The starting design is a 63-residue minibinder with two helices, set against a helix-turn-helix type 11 domain-containing protein from Planctomycetota.

Target: MSNPNITTEEAARCLRLLKAADKPMTAALIAARLYLSGSRETQRRHVRALIKHLRDECGTHIIATLWGGYFLTDDLQLWRDYNEGRSITAKRIFAEVHKRKRMLQDRTGQGFLFGQRMSVGLG

Starting binder: MTEKERKLLAAKQEFKRKMEALGVRYNDVMSSKPFDRAEYNRIMDETDDAPDEYEDNVIEIRA

In silico complex, binder last:
């Protein structure tokens, strides 16, 4: 689902910048080249929304790096590894929160129903 | 600890705090009746954004 502040024209311009770049581009640099308005934080949020739109709606393989920013890749294995890493991180944190909730429920004597423990599912 | 190192640690701690808060909201929405689809979608969108925000912050600190 696209961000309501994202236009097709802006996304296309962002993609052209990434295609033309010979090295990763920071959110700040992308914002500058797109002439985005607002505070630095507003501009960075707008860029992140553009990147999300390109990933989600256009199938564009855009990787973010901690050392250089965003870049396009046609390396499918690199793209899969990138997404797997993000997925593992989120799943690990959510699992820790869920485990803490379950341990609290067990300690507080959560509802007893015919010898069954309440099942806790995470999607 | 240097100022840059302190800022990098704070950024990582904030990312973890955001992800944990999303996990709490996720547990709540998955237990809610009726199922709140709009809240679920907001959680997923924020979960997608948080790593990119963290990466943006790290880049700015290191600059």
């Amino acid at each position: 689902m696209s961000n309501p502040n994202i236009t097709t024209e802006e996304a296309a311009r962002c993609l052209r910048l990434l295609k033309a770049a010979d090295k990763p581009m920071t959110a700040a640099l992308i914002a500058a080249r797109l002439y985005l308005s607002g505070s630095r934080e507003t501009q960075r949020r707008h860029v992140r929304a553009l990147i999300k739109h390109l990933r989600d709606e256009c199938g564009t393989h855009i990787i973010a790096t901690l050392w250089g920013g965003y870049f396009l890749t046609d390396d499918l294995q690199l793209w899969r590894d990138y997404n797997e890493g993000r997925s593992i991180t989120a799943k690990r944190i959510f699992a820790e929160v869920h485990k803490r909730k379950r341990m609290l429920q067990d300690r507080t004597g959560q509802g007893f129903l015919f010898g069954q423990r309440m099942s806790v599912g995470l999607g | 600890m240097t100022e840059k190192e302190r800022k990098l640690l704070a950024a990582k701690q904030e990312f973890k705090r955001k992800m944990e808060a999303l996990g709490v909201r996720y547990n709540d929405v998955m237990s809610s009746k009726p199922f709140d689809r709009a809240e679920y979608n907001r959680i997923m969108d924020e979960t997608d954004d948080a790593p990119d925000e963290y990466e943006d912050n790290v880049i700015e600190i290191r600059a």

The binder's first helix lays Phe15, Met19, Leu22 and Tyr26 on a largely hydrophobic stretch of target helix formed by Thr89, Ala90, Ile93 and Phe94. Its acidic second helix faces the target's Arg40, Arg44, Arg48, Lys52, Arg55 and Arg86, and ends against the target loop containing Leu66. All structures and binding changes here come from computational modelling, not from measurement.

Substitutions are always in the binder. Each mutant is built on and compared with the current lead, initially the starting design.

## Glu53→Asp/Glu60→Arg

Binder Glu53 rests against target Arg48, near the like charge of target Glu41, while Glu60 forms salt bridges with target Arg40 and Arg44. When both substitutions are applied, contact with the target should weaken sharply. The model cannot place this mutant with confidence. Putting an arginine beside two target arginines is a plausible cause, although the shorter side chain at 53 may contribute.

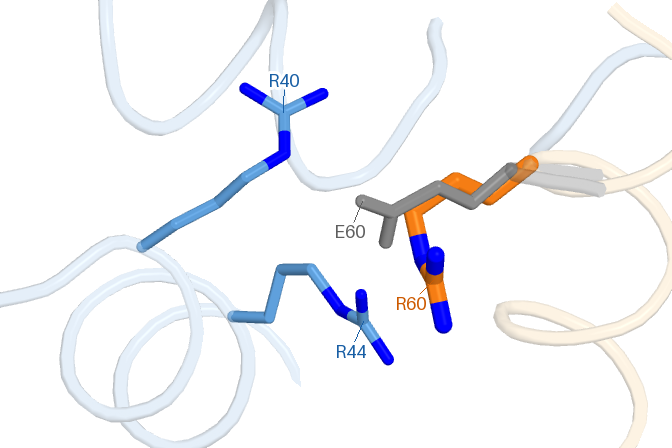
Glu60→Arg overlaid on the lead's pose near target Arg40 and Arg44, with the old side chain in gray, the new one in orange and target residues in blue. In every panel, a dashed line is a polar contact in that particular model; only those that persist from model to model count as bonds in the text.

## Asp56→Arg

Binder Asp56 makes a salt bridge with target Arg48 and a hydrogen bond to target Tyr70. The predicted outcome is a large loss of affinity. No reliable pose emerges, probably because a long, positive side chain replaces a compact acid in an already basic site.

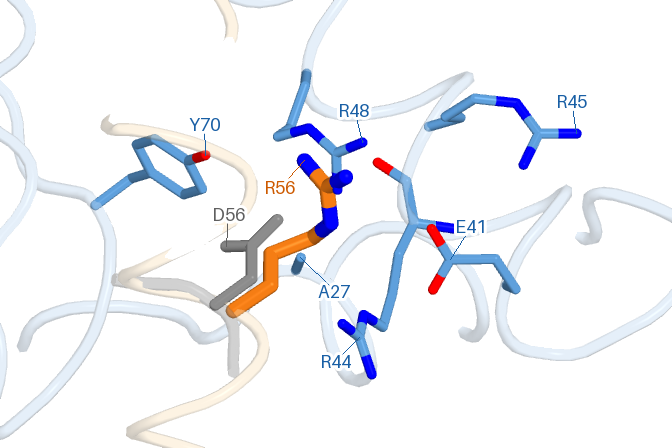
Asp56→Arg overlaid on the lead's pose, with target Arg44, Arg45, Arg48 and Tyr70.

## Tyr54→His

Binder Tyr54 lies against target Leu66. Given histidine here, the model would expect greatly diminished binding. The mutant's placement is uncertain. A smaller, more polar ring may cover the leucine less well, but that contact alone hardly explains so large an effect.

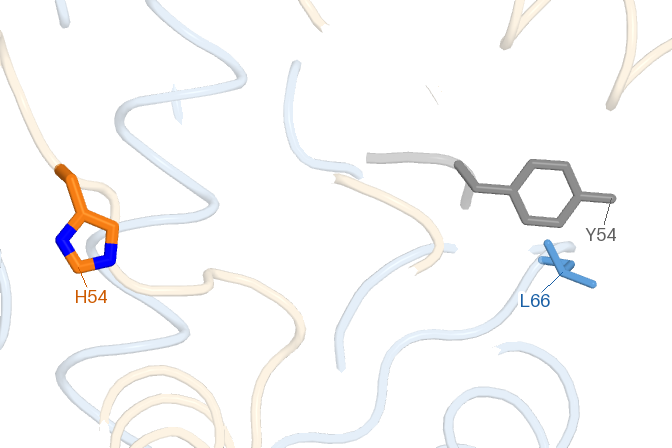
Tyr54→His overlaid on the lead's pose beside target Leu66.

## Ile59→Leu

Binder Ile59 sits against target Thr26 and Leu66. When leucine is modelled, the complex is stabilized, and this mutant becomes the current lead.

Leu59 gives up Thr26 but contacts target Leu66, Trp67 and Gly68. Elsewhere, binder Glu53 gains a salt bridge with target Arg48 and binder Asp56 one with target Arg44, while a few packing contacts disappear. The benefit may come from this resettling of the helix as much as from leucine itself.

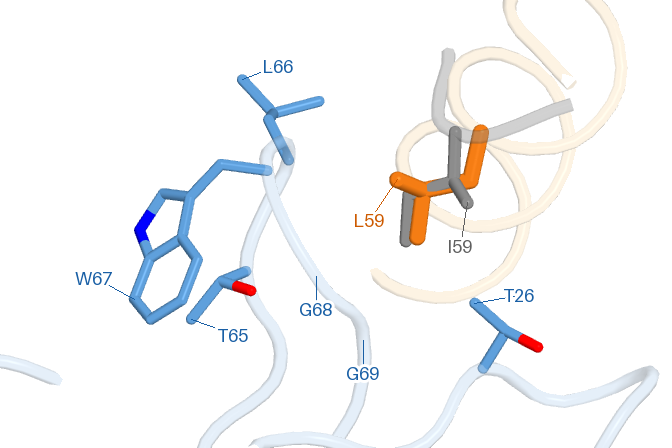
Ile59→Leu with target Thr26 and the segment from Thr65 to Gly69.

## Asp48→Tyr

In the current lead, binder Asp48 pairs with target Lys52 and Arg86, has a backbone hydrogen bond to Arg86, and lies near the like-charged target Asp56. With tyrosine applied, contact with the target should weaken.

Tyr48 leans on Lys52 and keeps the hydrogen bond, but the salt bridges go. Binder Asp49 switches from target Arg48 to Lys52, and binder Pro51 loses touch with Arg86. The bulky ring may be disturbing its neighbours.

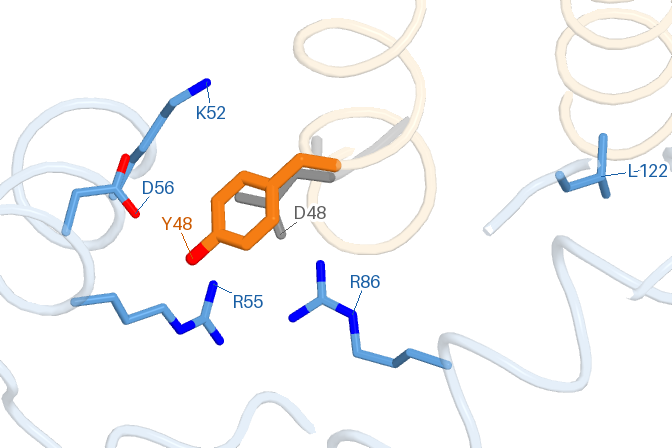
Asp48→Tyr with target Lys52, Arg55, Asp56 and Arg86.

## Glu53→Tyr

Binder Glu53 now both contacts target Arg48 and forms a salt bridge with it. The prediction for tyrosine is a loss of affinity. The ring still lies against Arg48 but cannot pair with its charge, which suggests that packing alone is a poor replacement here.

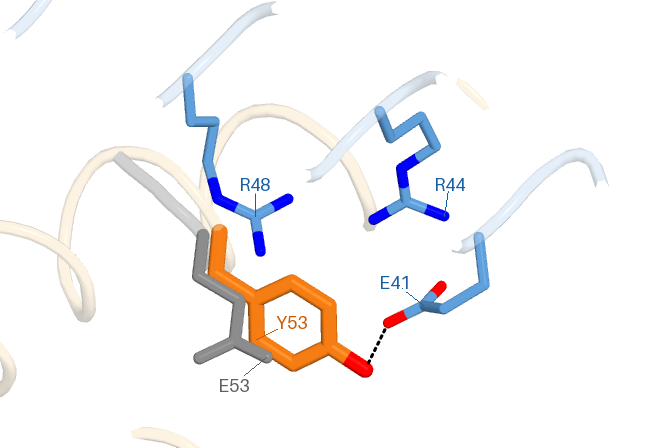
Glu53→Tyr with target Glu41, Arg44 and Arg48.

## Glu20→Tyr/Asn57→Glu

Binder Glu20 touches target Val97 and pairs with target Arg100, while Asn57 hydrogen-bonds to target Arg44. Given these two substitutions, the model would expect diminished binding.

Tyr20 spreads over target Ile93, Glu96, Val97 and Arg100, and Glu57 makes a salt bridge with Arg44. However, binder Asp49 and Glu53 both lose their salt bridges to target Arg48, with Asp49 turning to target Lys52. Those losses may outweigh the local gains, and neither substitution can be singled out.

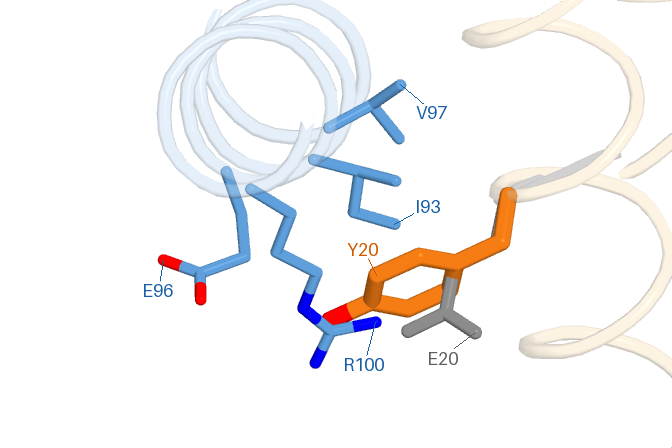
Glu20→Tyr with target Ile93, Glu96, Val97 and Arg100.

## Asp56→Tyr

Binder Asp56 bridges target Arg44 and Arg48 in the current lead. When tyrosine is modelled, the complex is strongly destabilized, and no dependable pose is found. Like arginine earlier, tyrosine removes the negative charge and adds bulk, so the site probably needs an acid, a small side chain or both.

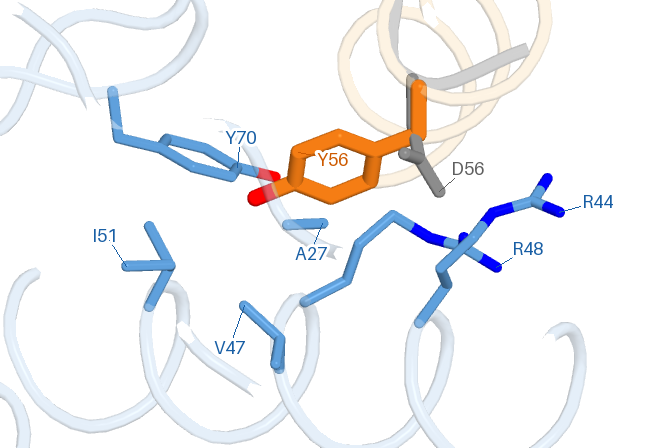
Asp56→Tyr overlaid on the lead's pose, with target Arg44, Arg48, Ile51 and Tyr70.

## Met19→Leu/Leu59→Met

Binder Met19 covers target Ala90 and Ile93, and Leu59 lies along target Leu66, Trp67 and Gly68. When this pair is applied, contact with the target should weaken severely. The model gives no trustworthy placement. Both substitutions preserve hydrophobic character, so side-chain shape may matter at one or both sites.

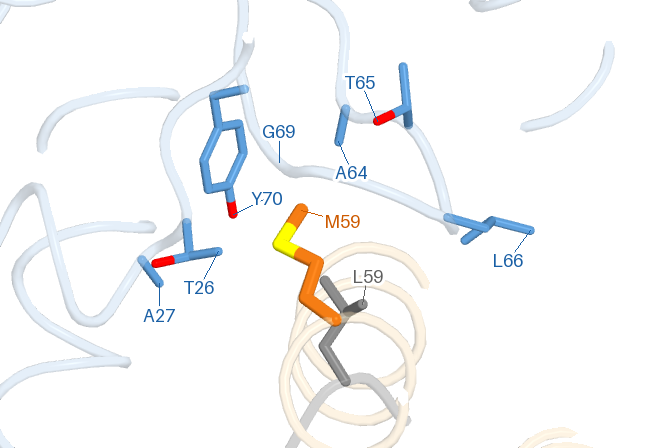
Leu59→Met with target Thr26, Ala64, Thr65, Leu66 and Gly69.

## Gly23→Gln

Binder Gly23 only grazes target Phe94 and Val97. The predicted result of glutamine is a large loss of affinity, with the binder's position left unresolved. Having no side chain, glycine probably lets the first helix approach the target more closely than glutamine allows.

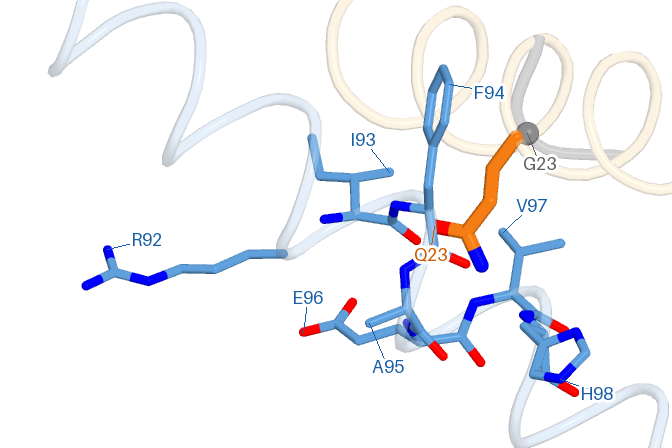
Gly23→Gln overlaid on the lead's pose, with target Ile93, Phe94, Val97 and His98.

## Asp48→Leu

Binder Asp48 still holds its salt bridges to target Lys52 and Arg86. Given leucine, the model would expect essentially unaltered binding, and the current lead is kept.

Leu48 makes only glancing contact with Arg86, but binder Asp49 picks up Lys52 and binder Glu55 pairs with Arg86. Nearby acids appear able to compensate. Since leucine also lacks the charge, the earlier result with tyrosine probably reflects more than charge loss.

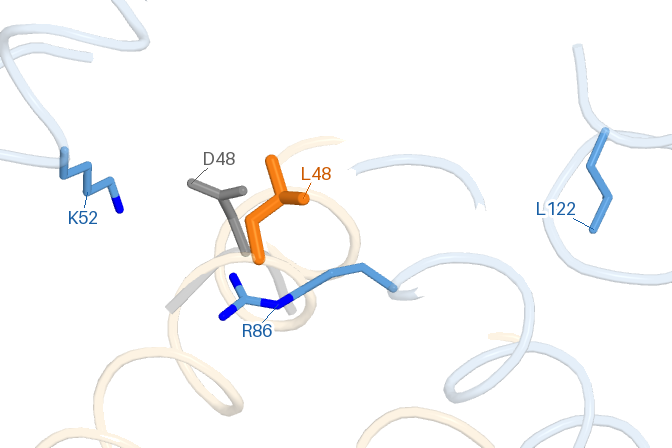
Asp48→Leu with target Lys52, Arg86 and Leu122.

## Glu55→Tyr/Leu59→Pro

Binder Glu55 rests on target Ala64 and Leu66, and Leu59 on the target loop from Leu66 to Gly68. When both substitutions are modelled, the complex is heavily destabilized and has no convincing pose. Proline lacks the backbone NH needed for helical hydrogen bonding and may distort the second helix, though the tyrosine could also be responsible.

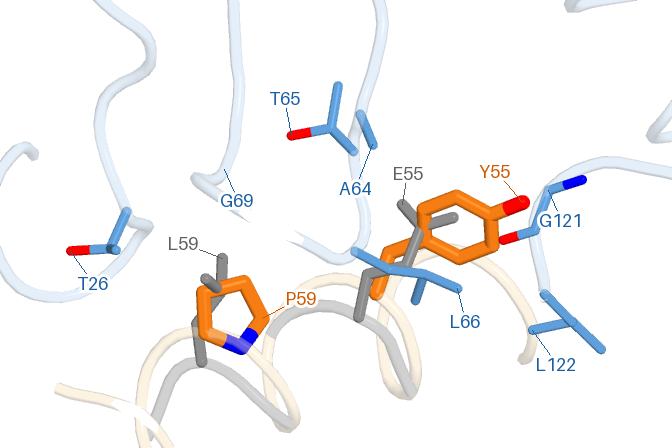
Glu55→Tyr/Leu59→Pro with target Thr26, Ala64, Thr65, Leu66 and Gly69.

## Glu60→Ser

Binder Glu60 lies against target Arg40 and Arg44 and forms a salt bridge with Arg40. With serine applied, contact with the target should weaken greatly.

Ser60 hydrogen-bonds to Arg44 but no longer engages Arg40. Together with the earlier mutant carrying arginine here, this suggests that glutamate's charge and reach help anchor the end of the helix.

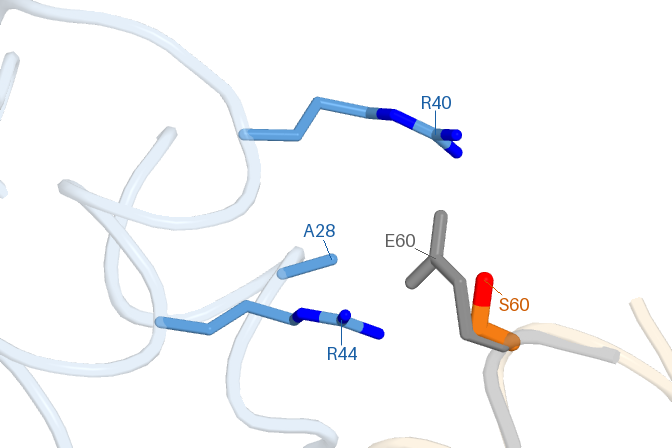
Glu60→Ser with target Ala28, Arg40 and Arg44.

## Glu20→Lys

Binder Glu20 contacts target Val97 and makes a salt bridge with target Arg100. The predicted outcome for lysine is no appreciable change in affinity, so it is not carried forward. Lys20 keeps the Val97 contact and loses the salt bridge, which apparently contributes little.

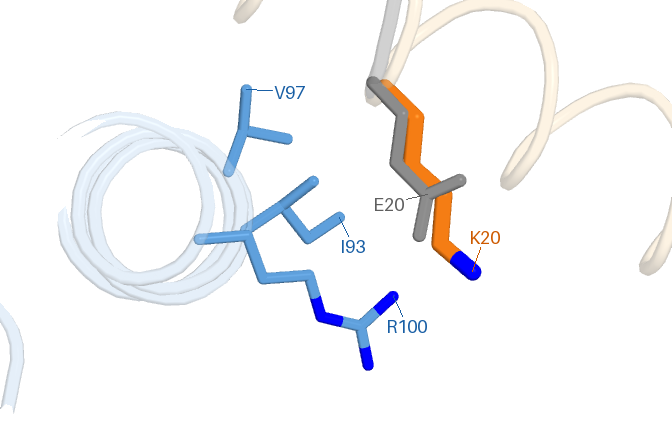
Glu20→Lys with target Ile93, Val97 and Arg100.

## Pro51→Phe

Binder Pro51, within the second helix, touches target Arg86. Given phenylalanine, the model would expect greatly improved binding. This mutant becomes the current lead.

Phe51 lies against both Arg86 and target Thr89, and binder Met19 now also reaches target Phe94. Binder Asp49 takes over from Asp48 in pairing with target Lys52. The ring probably fills space that proline leaves empty, extending the hydrophobic interface, and removing proline may also steady the helix.

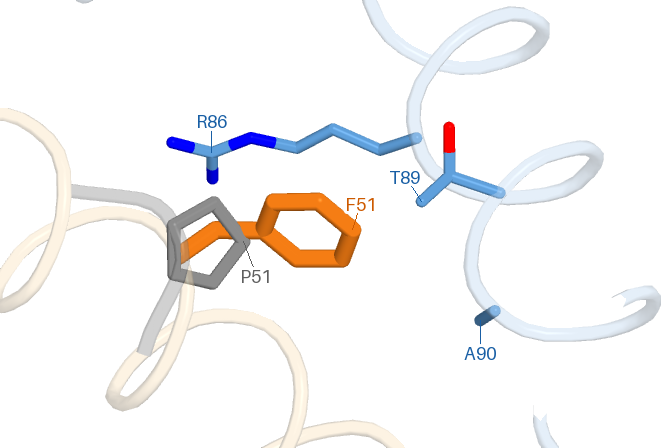
Pro51→Phe with target Arg86, Thr89 and Ala90.

## Tyr26→Ile

Binder Tyr26 sits against target Phe94. When isoleucine is modelled, the complex is essentially unaffected, and the current lead stands. Ile26 retains the Phe94 contact, and small additions elsewhere, such as a hydrogen bond from binder Asn27 to target His98, bring no clear benefit. An aliphatic side chain seems to serve as well as a ring here.

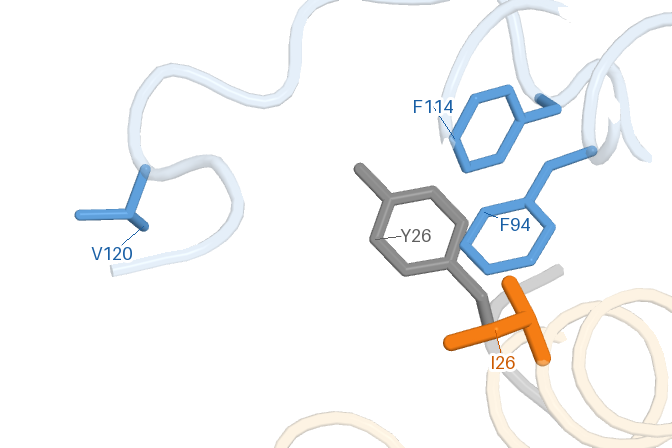
Tyr26→Ile with target Phe94, Phe114 and Val120.

## Asp52→Asn/Leu59→Ile

Binder Asp52 forms salt bridges with target Arg55 and Arg86, and Leu59 contacts target Leu66, Trp67 and Gly68. When both substitutions are applied, contact with the target should strengthen, and the mutant becomes the current lead.

Asn52 holds the same arginines through hydrogen bonds. Ile59, the starting residue, now meets target Thr26, Thr65, Leu66 and Gly69, and binder Asp48 regains its salt bridge with target Lys52. Neither substitution can take the credit alone. Leucine was favored at 59 earlier, so either the preference depends on the surrounding sequence or Asn52 supplies the gain.

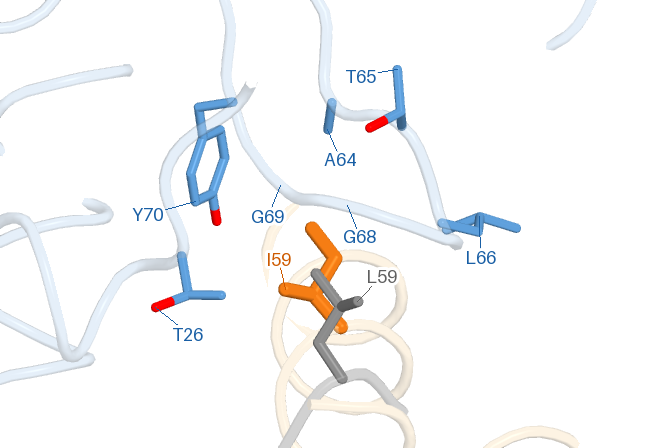
Leu59→Ile with target Thr26, Thr65, Leu66 and Gly69.

## Lys16→Tyr/Asn57→Gln

Binder Lys16 lies on target Ile93 and pairs with target Glu96, while Asn57 hydrogen-bonds to target Arg44. The prediction for this pair is little change in affinity, and neither is adopted.

Tyr16 keeps the Ile93 contact and trades the salt bridge for a hydrogen bond to target Arg92. Gln57 only brushes Arg44. Both positions may be tolerant, or opposing effects may cancel.

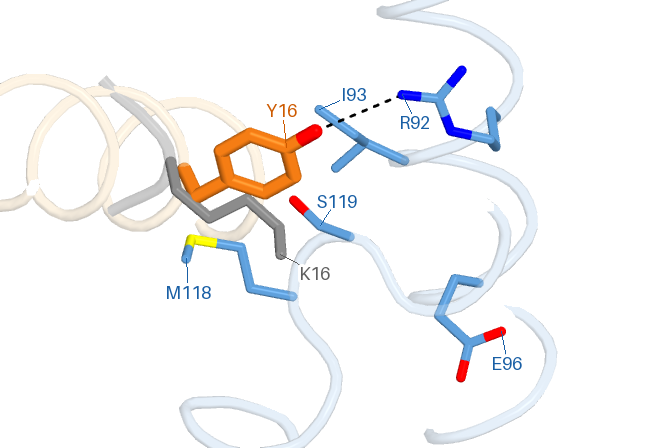
Lys16→Tyr with target Arg92, Ile93 and Glu96.

## The final design and what the target favors

The best design overall is the Asp52→Asn/Leu59→Ile mutant. With position 59 restored, it differs from the start only by Pro51→Phe/Asp52→Asn. It is predicted to bind far better than the starting design, with a confidently modelled interface.

Final binder: MTEKERKLLAAKQEFKRKMEALGVRYNDVMSSKPFDRAEYNRIMDETDDAFNEYEDNVIEIRA

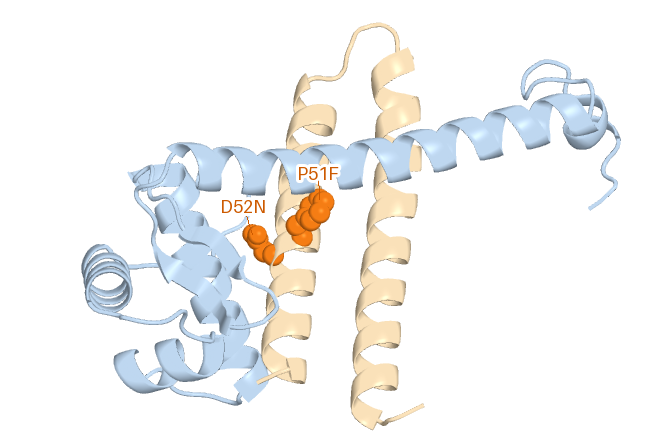
The final complex, with the target in pale blue, the binder in pale orange and the side chains that differ from the start as orange spheres.

The predictions favor hydrophobic coverage of the target helix from Arg86 to Phe94. Binder Phe51, the clearest single gain, covers target Arg86, Thr89 and Ala90, alongside binder Phe15, Met19 and Leu22. Binder position 26 accepts tyrosine or isoleucine, while 23 is best left as glycine. At the target's Leu66 loop, the model favors binder Tyr54 and either isoleucine or leucine at 59.

Facing target Arg40, Arg44 and Arg48, the predictions favor acids: binder Glu53, Glu60 and the compact Asp56. Charge appears less important elsewhere, since the binder tolerates leucine at 48 and lysine at 20, and the best design has neutral asparagine at 52.

The model argues against removing or reversing the charges that face those three arginines, and against glutamine at binder position 23, tyrosine at 48 or histidine at 54. Methionine and proline at 59 also warrant caution, although each appears only alongside another substitution.